# Shaping a minibinder against a HIT family protein

The target belongs to the HIT (histidine triad) family, whose members typically bind and hydrolyse nucleotide derivatives.

Target sequence: MSETCFICRKHKGELQSSGVQIYEDEYVYVGHIDSDGKPNYLGHLMIDLKRHVPTLAEMNPDEAKAFGMMMARVSKALKETEEAEHIYAVVSGNAVPHLHMHLVARYPGTPEEYWGPFAVYDSPNARMGDNSEVIAVCNRIKSFLEMNSFE

The starting design is a 71-residue helical minibinder: SISDEEMAEYRKEIAERAEEIMAEGSPDAKEVLQQFLDKQDEIAENGDFSEEQKSSLYRLIRKLEVIYNYG

Backbone model:
Amino acid sequence: MSETCFICRKHKGELQSSGVQIYEDEYVYVGHIDSDGKPNYLGHLMIDLKRHVPTLAEMNPDEAKAFGMMMARVSKALKETEEAEHIYAVVSGNAVPHLHMHLVARYPGTPEEYWGPFAVYDSPNARMGDNSEVIAVCNRIKSFLEMNSFE
Amino acid sequence: SISDEEMAEYRKEIAERAEEIMAEGSPDAKEVLQQFLDKQDEIAENGDFSEEQKSSLYRLIRKLEVIYNYG
């Protein structure tokens, strides 16, 4: 299970590609999704629990504190560095039974018909970027988190 | 910024995986696959796509990949 888990492999450094780590500690890992060099929706992040457990119900209190704090800090970073007007947060796990949260930025001018954590992909103003643009987003967020390390 | 050749390859990849996605995908992934197939059918399969059409199809392909692989 864990040796074939995409998320576990990412944390072990076994995955290549444009995925850029933004933050990591004992409990959580934060990064931008990747597409193996293909253009990506800029500002679609994942916060993973590092321990291989399937759902929100399995977190211990220290994990829950770290997970929730990073959700708030990363959401603020997206608003401040990337001018996101709104952040969607989704925990699903239908495809990957390893607890993770999608954080997806919605940018100003997104028509209401595309409001939603995955619906934003359909917007004509979806900000699709190459690997260098993903790296730039990740570096701005990383710098923001470093400068705002106090809660 | 997607070339006609790149779009043809992406569409081929989805077509080759469609049965897998319908068998193994979440309800959301199956729904997005159907949206992709419907939009593709509305556009001539062998004709050149406009830049707007390629961009729209690509975003749908990315949405499908995200939901299927990372959902």
């Amino acid at each position: 299970m864990s040796e074939t888990c995409f998320i576990c492999r990412k944390h072990k450094g076994e995955l290549q590609s444009s995925g850029v780590q933004i933050y990591e500690d004992e409990y959580v890992y934060v990064g931008h999704i990747d597409s193996d060099g293909k253009p990506n929706y800029l500002g679609h992040l994942m916060i993973d629990l590092k321990r291989h457990v399937p759902t929100l119900a399995e977190m211990n209190p220290d994990e829950a504190k770290a997970f929730g704090m990073m959700m708030a800090r990363v959401s603020k970073a997206l608003k401040e560095t990337e001018e996101a007007e709104h952040i969607y947060a989704v925990v699903s796990g239908n495809a990957v039974p390893h607890l993770h949260m999608h954080l997806v930025a919605r940018y100003p001018g997104t028509p209401e018909e595309y409001w939603g954590p995955f619906a934003v992909y359909d917007s004509p103003n979806a900000r699709m970027g190459d690997n260098s643009e993903v790296i730039a987003v990740c570096n701005r967020i990383k710098s923001f988190l470093e400068m705002n390390s106090f809660e | 910024s997607i070339s006609d050749e790149e779009m043809a390859e992406y569409r081929k990849e989805i077509a080759e995986r469609a049965e897998e996605i319908m068998a193994e995908g979440s309800p959301d992934a199956k729904e997005v696959l159907q949206q992709f197939l419907d939009k593709q059918d509305e556009i001539a399969e062998n004709g050149d796509f406009s830049e707007e059409q390629k961009s729209s199809l690509y975003r749908l392909i990315r949405k499908l990949e995200v939901i299927y692989n990372y959902g």

The site on the target centres on a pocket formed by Phe6, Ile33, Met46, His100 and His102, bordered by the Asn94–Val96 loop. Around it lie Lys38 and Pro39, along with a stretch carrying Phe118, Tyr121, Asp122 and Met128. The binder meets this surface mainly through its third helix.

All structures and binding changes described here are computed, not measured. Each mutant is made from the best design so far and compared with it.

## The binder's N-terminal region

Computationally, the S3T/R11M mutant binds comparably to the starting design, which is kept. Neither position, one in the opening loop and one in helix 1, holds a steady target contact before or after, which probably explains the tolerance.

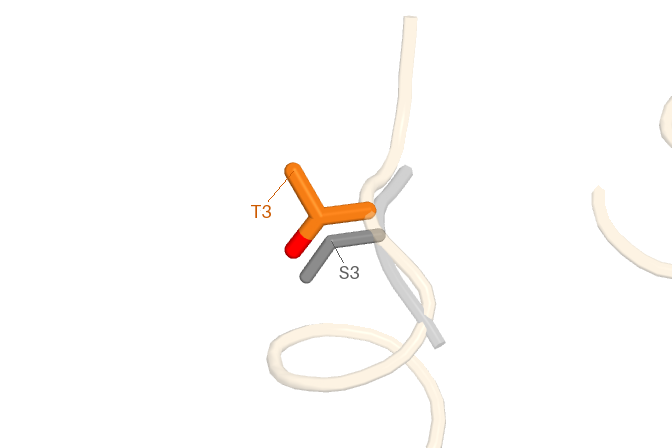
S3T has no target residue close enough to draw; in the close-ups, old side chains are gray, new ones orange and target residues blue. In every panel, a dashed line is a polar contact in that particular model; some don't hold up in repeat predictions, and the text doesn't count them.

## Helix 3 and the C-terminus

The predicted interface for K63E/G71P is far worse, and the mutant cannot be placed on the target with confidence. The binder's Lys63 had rested against target Phe118, Tyr121 and Asp122, forming a salt bridge with the last. Its terminal Gly71 had made backbone hydrogen bonds with target Asn94, Ala95 and Val96. Glutamate reverses the charge, while proline removes a backbone NH, so either could be responsible.

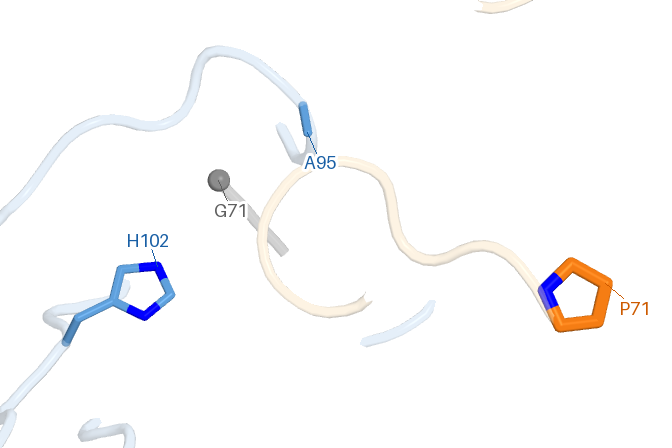
G71P is laid onto the earlier design's pose, beside target Ala95 and His102.

With R59Y, the result is predicted to be a looser binder. The binder's Arg59 hydrogen-bonds to the backbone of target Tyr121 and Ser123 and lies against Tyr121 and Met128. Tyrosine gives up those bonds and settles against target Ala126 and Met128, while binder Tyr58 and Arg62 lose touch with Met128. These changes accompany the drop but do not establish its cause.

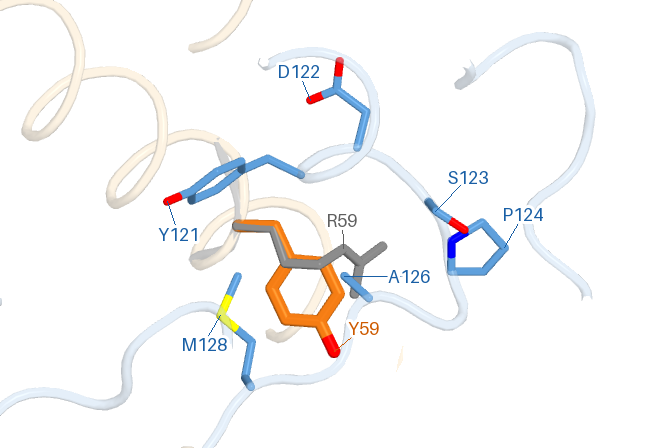
R59Y is shown with target Tyr121, Ser123, Ala126 and Met128.

Introduced together, R59F/G71L severely compromise the predicted affinity, and no reliable pose emerges. Phenylalanine cannot make arginine's side-chain hydrogen bonds, and leucine adds bulk where the binder's glycine met the target's Asn94–Val96 loop. This mutant alone cannot separate the two effects.

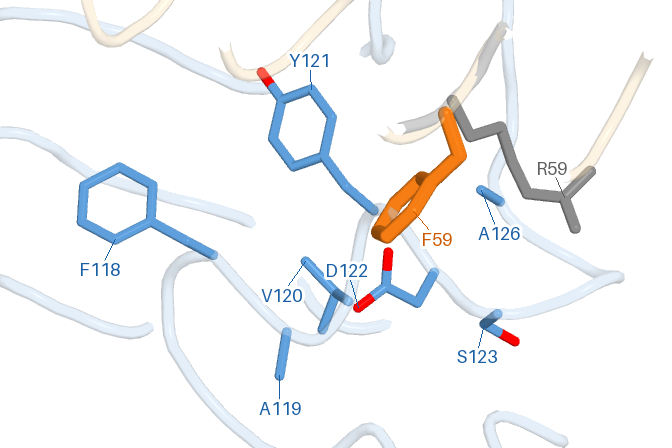
R59F is overlaid on the earlier pose, near target Tyr121, Ser123 and Ala126.

In the model, Y10E/R59Y binds less favorably than the best design so far. In binder helix 1, Glu10 replaces tyrosine's packing against target Lys38 with a salt bridge, while Tyr59 again lies against target Ala126 and Met128. Binder Asp28 gains a hydrogen bond to target Asn94, and binder Arg62 trades target Ser35 for Lys38. Binder Tyr58 loses its hold on target Met128 and its bond to the Pro39 backbone. The new salt bridge does not rescue R59Y.

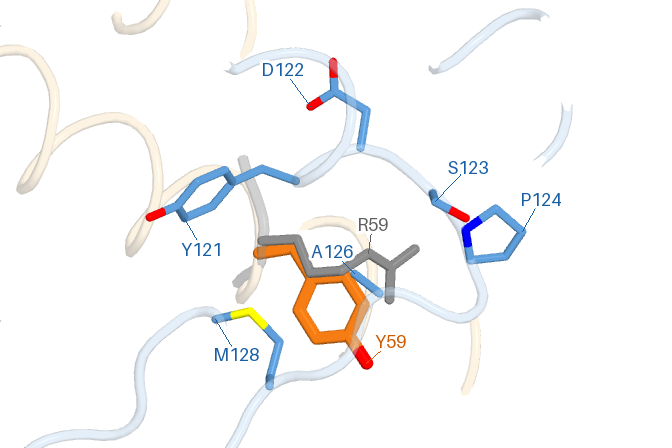
R59Y from the double mutant appears with target Tyr121, Ser123, Ala126 and Met128.

The computed interface for Y68H is likely about as good as before. Both tyrosine and histidine only graze target Ala95, so there is probably little to lose here. Binder Gly71 drops its backbone bond to target Asn94 without evident cost.

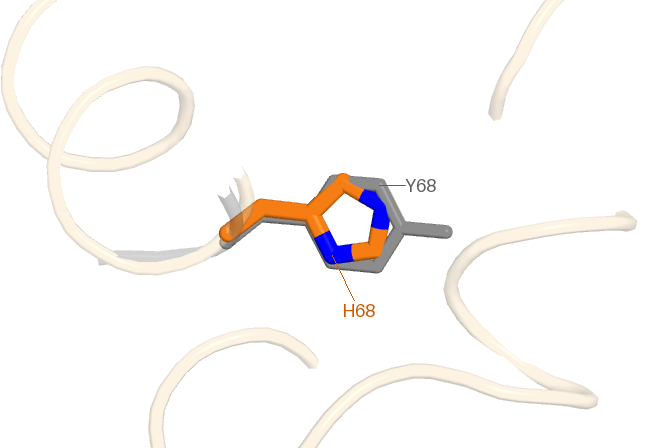
Y68H is shown with no target residue near enough to draw.

## The histidine pocket and the surface around Tyr121

K63I/Y70F yields a much looser binder by prediction, with no dependable pose. The binder's Tyr70 had filled the pocket against target Phe6, Ile33 and Met46, bonding to the Asp34 backbone and, through its own backbone, to His100 and His102. Phenylalanine keeps the ring but lacks the hydroxyl, while isoleucine at 63 cannot form the salt bridge to target Asp122. Neither substitution is tested alone.

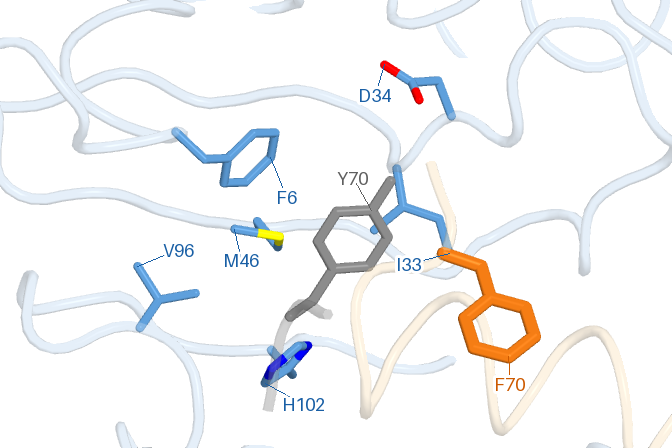
Y70F is placed on the earlier pose among target Phe6, Ile33, Asp34, Met46 and His102.

With K63Y/Y70F, the expected affinity falls sharply, and the pose is again uncertain. An aromatic ring at binder position 63 might seem to suit target Phe118 and Tyr121, but it offers Asp122 no positive charge. Because Y70F is also present, the blame remains unassigned.

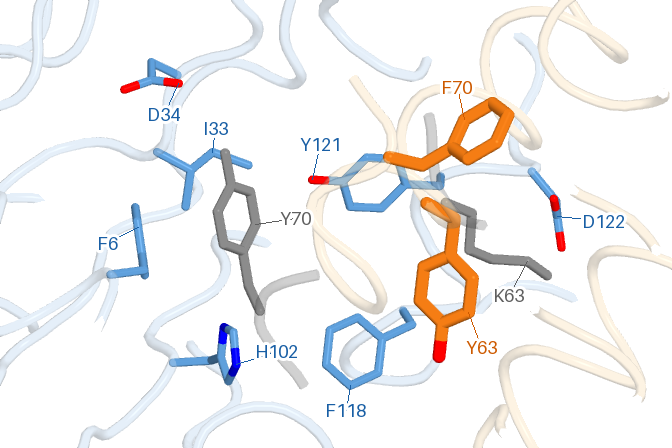
K63Y and Y70F are laid onto the earlier pose, with target Phe6, Ile33, Phe118, Tyr121 and Asp122.

Computationally, R62K/Y70K binds far less favorably, and the model finds no convincing placement. The binder's Arg62 had lain against target Ser35, Tyr121 and Met128, and lysine preserves its charge. Lysine at 70, however, would bring a charge among the pocket's nonpolar side chains. That is the likelier problem, though it is not isolated.

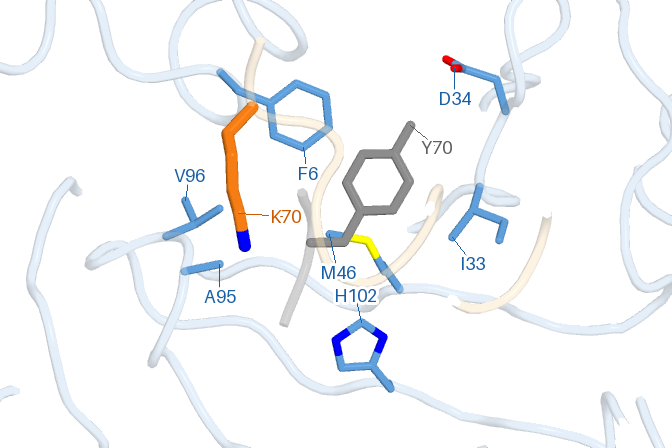
Y70K is superimposed on the earlier pose, near target Phe6, Ile33, Met46 and His102.

The predicted interface for R59E is far worse, with no trustworthy pose. The binder's arginine had donated hydrogen bonds to the backbone of target Tyr121 and Ser123. A carboxylate is probably repelled by those backbone oxygens and by nearby Asp122.

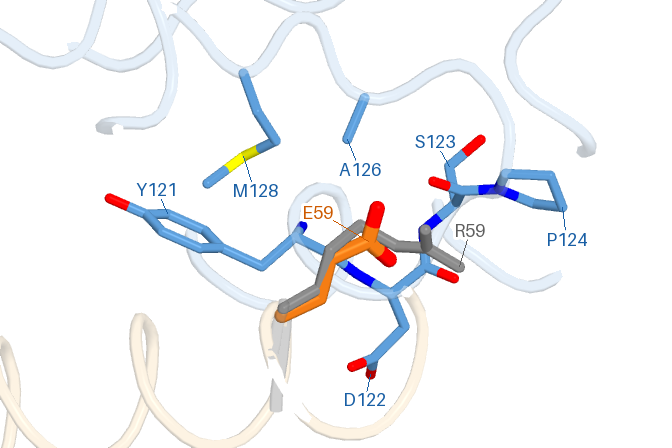
R59E sits on the earlier pose beside target Tyr121, Asp122 and Ser123.

K63E on its own gives a much looser predicted binder, whose placement is unresolved. A negative charge now replaces the salt-bridge partner of target Asp122, making repulsion a plausible cause. This substitution is enough to account for the K63E/G71P result, so proline's own effect remains unknown.

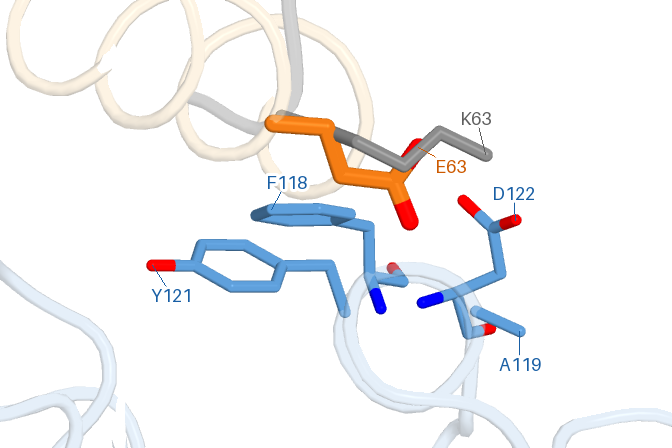
K63E is mapped onto the earlier pose, next to target Phe118, Tyr121 and Asp122.

Introduced alone, R59F roughly conserves the predicted affinity and is not adopted. Like tyrosine, it exchanges arginine's hydrogen bonds for packing against target Ala126 and Met128. Binder Tyr58 and Arg62 again lose target Met128, and binder Gly71 loses target Asn94. Arginine's bonds thus appear dispensable, and the contacts do not explain why tyrosine fares worse. The R59F/G71L result now points to G71L, alone or in combination.

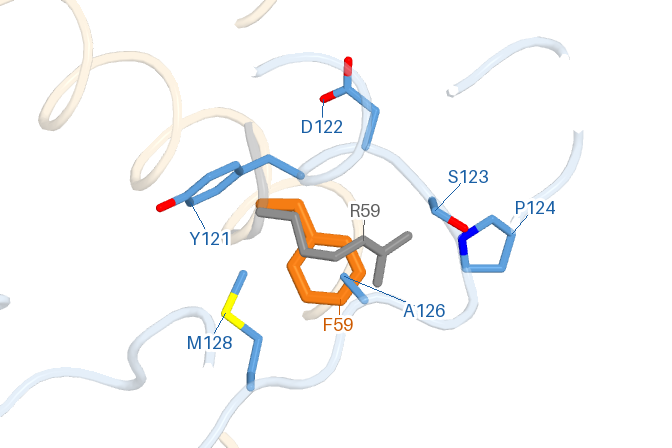
R59F is shown with target Tyr121, Ser123, Ala126 and Met128.

In the model, R62A/Y70M binds comparably to the best design so far, which stays unchanged. Binder Ala62 retains only target Tyr121, and binder Gly71 loses its bond to target Val96. Met70 forfeits the bond to target Asp34 but keeps the packing against Phe6, Ile33 and Met46 and the backbone bonds to both histidines. The pocket therefore seems to need nonpolar filling more than a ring or hydroxyl.

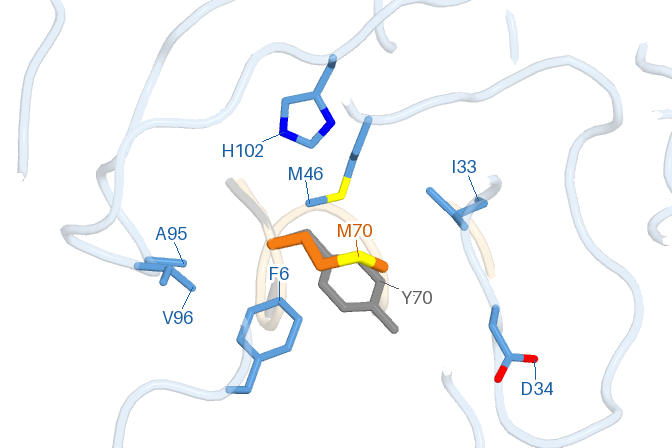
Y70M is surrounded by target Phe6, Ile33, Asp34, Met46 and His102.

## The rim of the interface

The computed interface for Y58E is likely worse. The binder's Tyr58 packs against target Pro39 and Met128 and hydrogen-bonds to the Pro39 backbone. Glutamate keeps only the Pro39 packing, and binder Gly71 loses its bond to target Asn94. A smaller, charged side chain probably covers this nonpolar patch poorly.

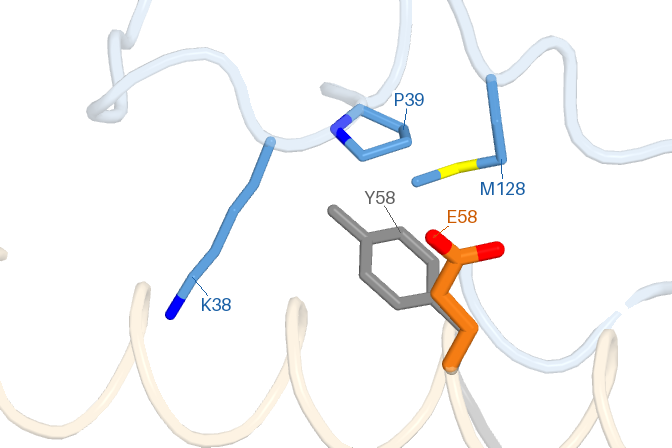
Y58E is shown beside target Lys38, Pro39 and Met128.

D28E produces a tighter predicted binder and becomes the best design so far. In binder helix 2, Asp28 had no steady target contact, whereas Glu28 hydrogen-bonds to target Asn94. The extra methylene plausibly supplies the reach while preserving the charge. Binder Gly71 meanwhile gives up its own bond to that asparagine.

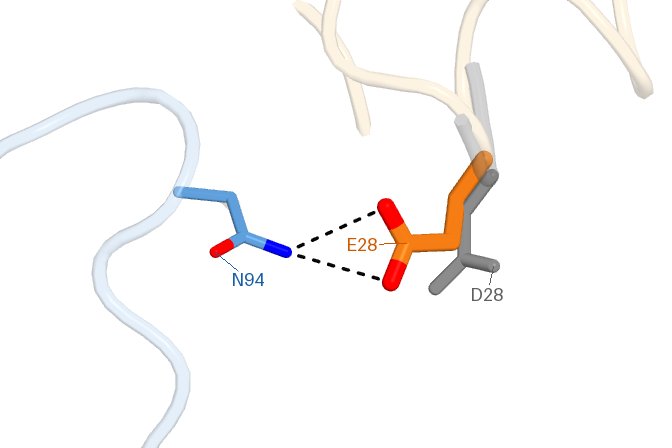
D28E is shown with target Asn94.

Added to the D28E design, L60I/N69L improves the predicted affinity, and both substitutions are carried forward. Binder Ile60 only brushes target Asp122, as leucine did. Asn69 had grazed target Val96, while Leu69 lightly touches Phe6, Ala95 and Val96, nonpolar neighbours that may suit it better. Binder Gln35 also gains a hydrogen bond to target Asp122. These modest changes do not fully explain the gain, and neither substitution can be credited alone.

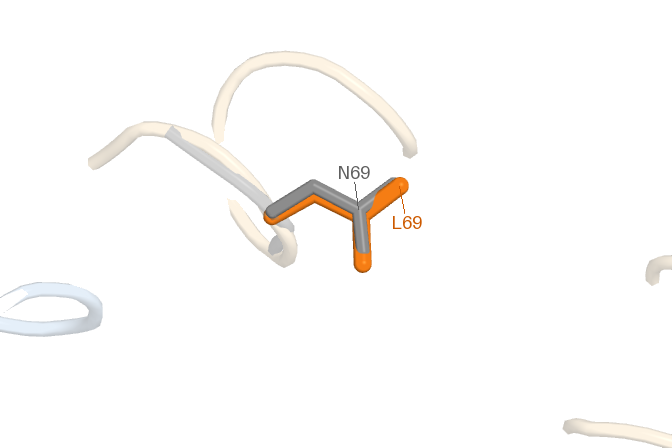
N69L is shown with no target residue close enough to draw.

## The face of helix 3

Computationally, K63P/V66A binds far less favorably than the best design so far and has no well-defined pose. Proline removes the binder's salt bridge to target Asp122 and may distort the helix. Alanine shrinks binder Val66, which had nestled against target Ile33, Phe118 and Tyr121. Either or both could matter.

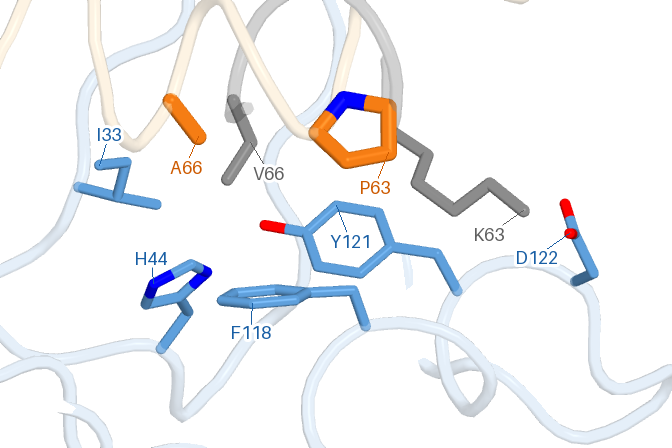
K63P and V66A are shown with target Ile33, His44, Phe118, Tyr121 and Asp122.

The predicted interface for Y58F is likely equal to that of the best design so far, and tyrosine is retained. Phenylalanine loses the bond to the target's Pro39 backbone but still covers Pro39 and Met128 and adds Lys38. Binder Arg62 loses a hydrogen bond it had by now made to target Asn40. Set beside Y58E, this suggests that the ring matters more than the hydroxyl.

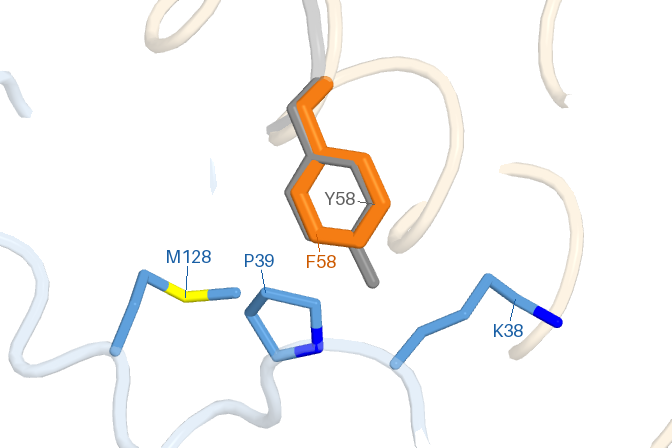
Y58F is shown against target Lys38, Pro39 and Met128.

## The interface as a whole

The best design overall carries D28E/L60I/N69L: SISDEEMAEYRKEIAERAEEIMAEGSPEAKEVLQQFLDKQDEIAENGDFSEEQKSSLYRIIRKLEVIYLYG

It is predicted to bind far better than the starting design, with a confidently modelled interface. Glu28's bond to target Asn94 is not among its steady contacts, so that explanation for D28E remains tentative.

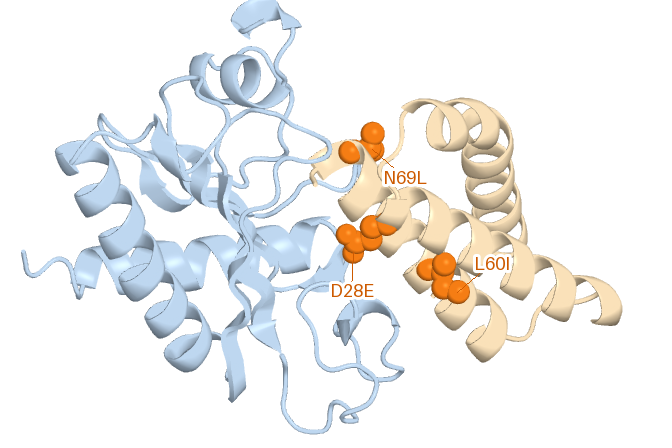
The final complex shows the target in pale blue, the binder in pale orange and the side chains that differ from the start as orange spheres.

The predictions favor a binder whose third helix carries the interface. Position 70 suits a sizeable, uncharged side chain, tyrosine or methionine, against target Phe6, Ile33 and Met46, with its backbone bonded to His100 and His102. Binder Val66 and Ile67 cover target Phe118, and Lys63 pairs with target Asp122; every mutant that replaces this lysine is predicted to fare far worse. Position 58 favors an aromatic ring over target Pro39 and Met128, while 59 accepts arginine or phenylalanine more readily than tyrosine.

The predictions argue against glutamate at binder positions 58, 59 and 63 and, less directly, against lysine at 70 or bulk at 71. The modelled gains come from the rim, through glutamate at 28 and the pairing of Ile60 with Leu69, with the central side chains left intact.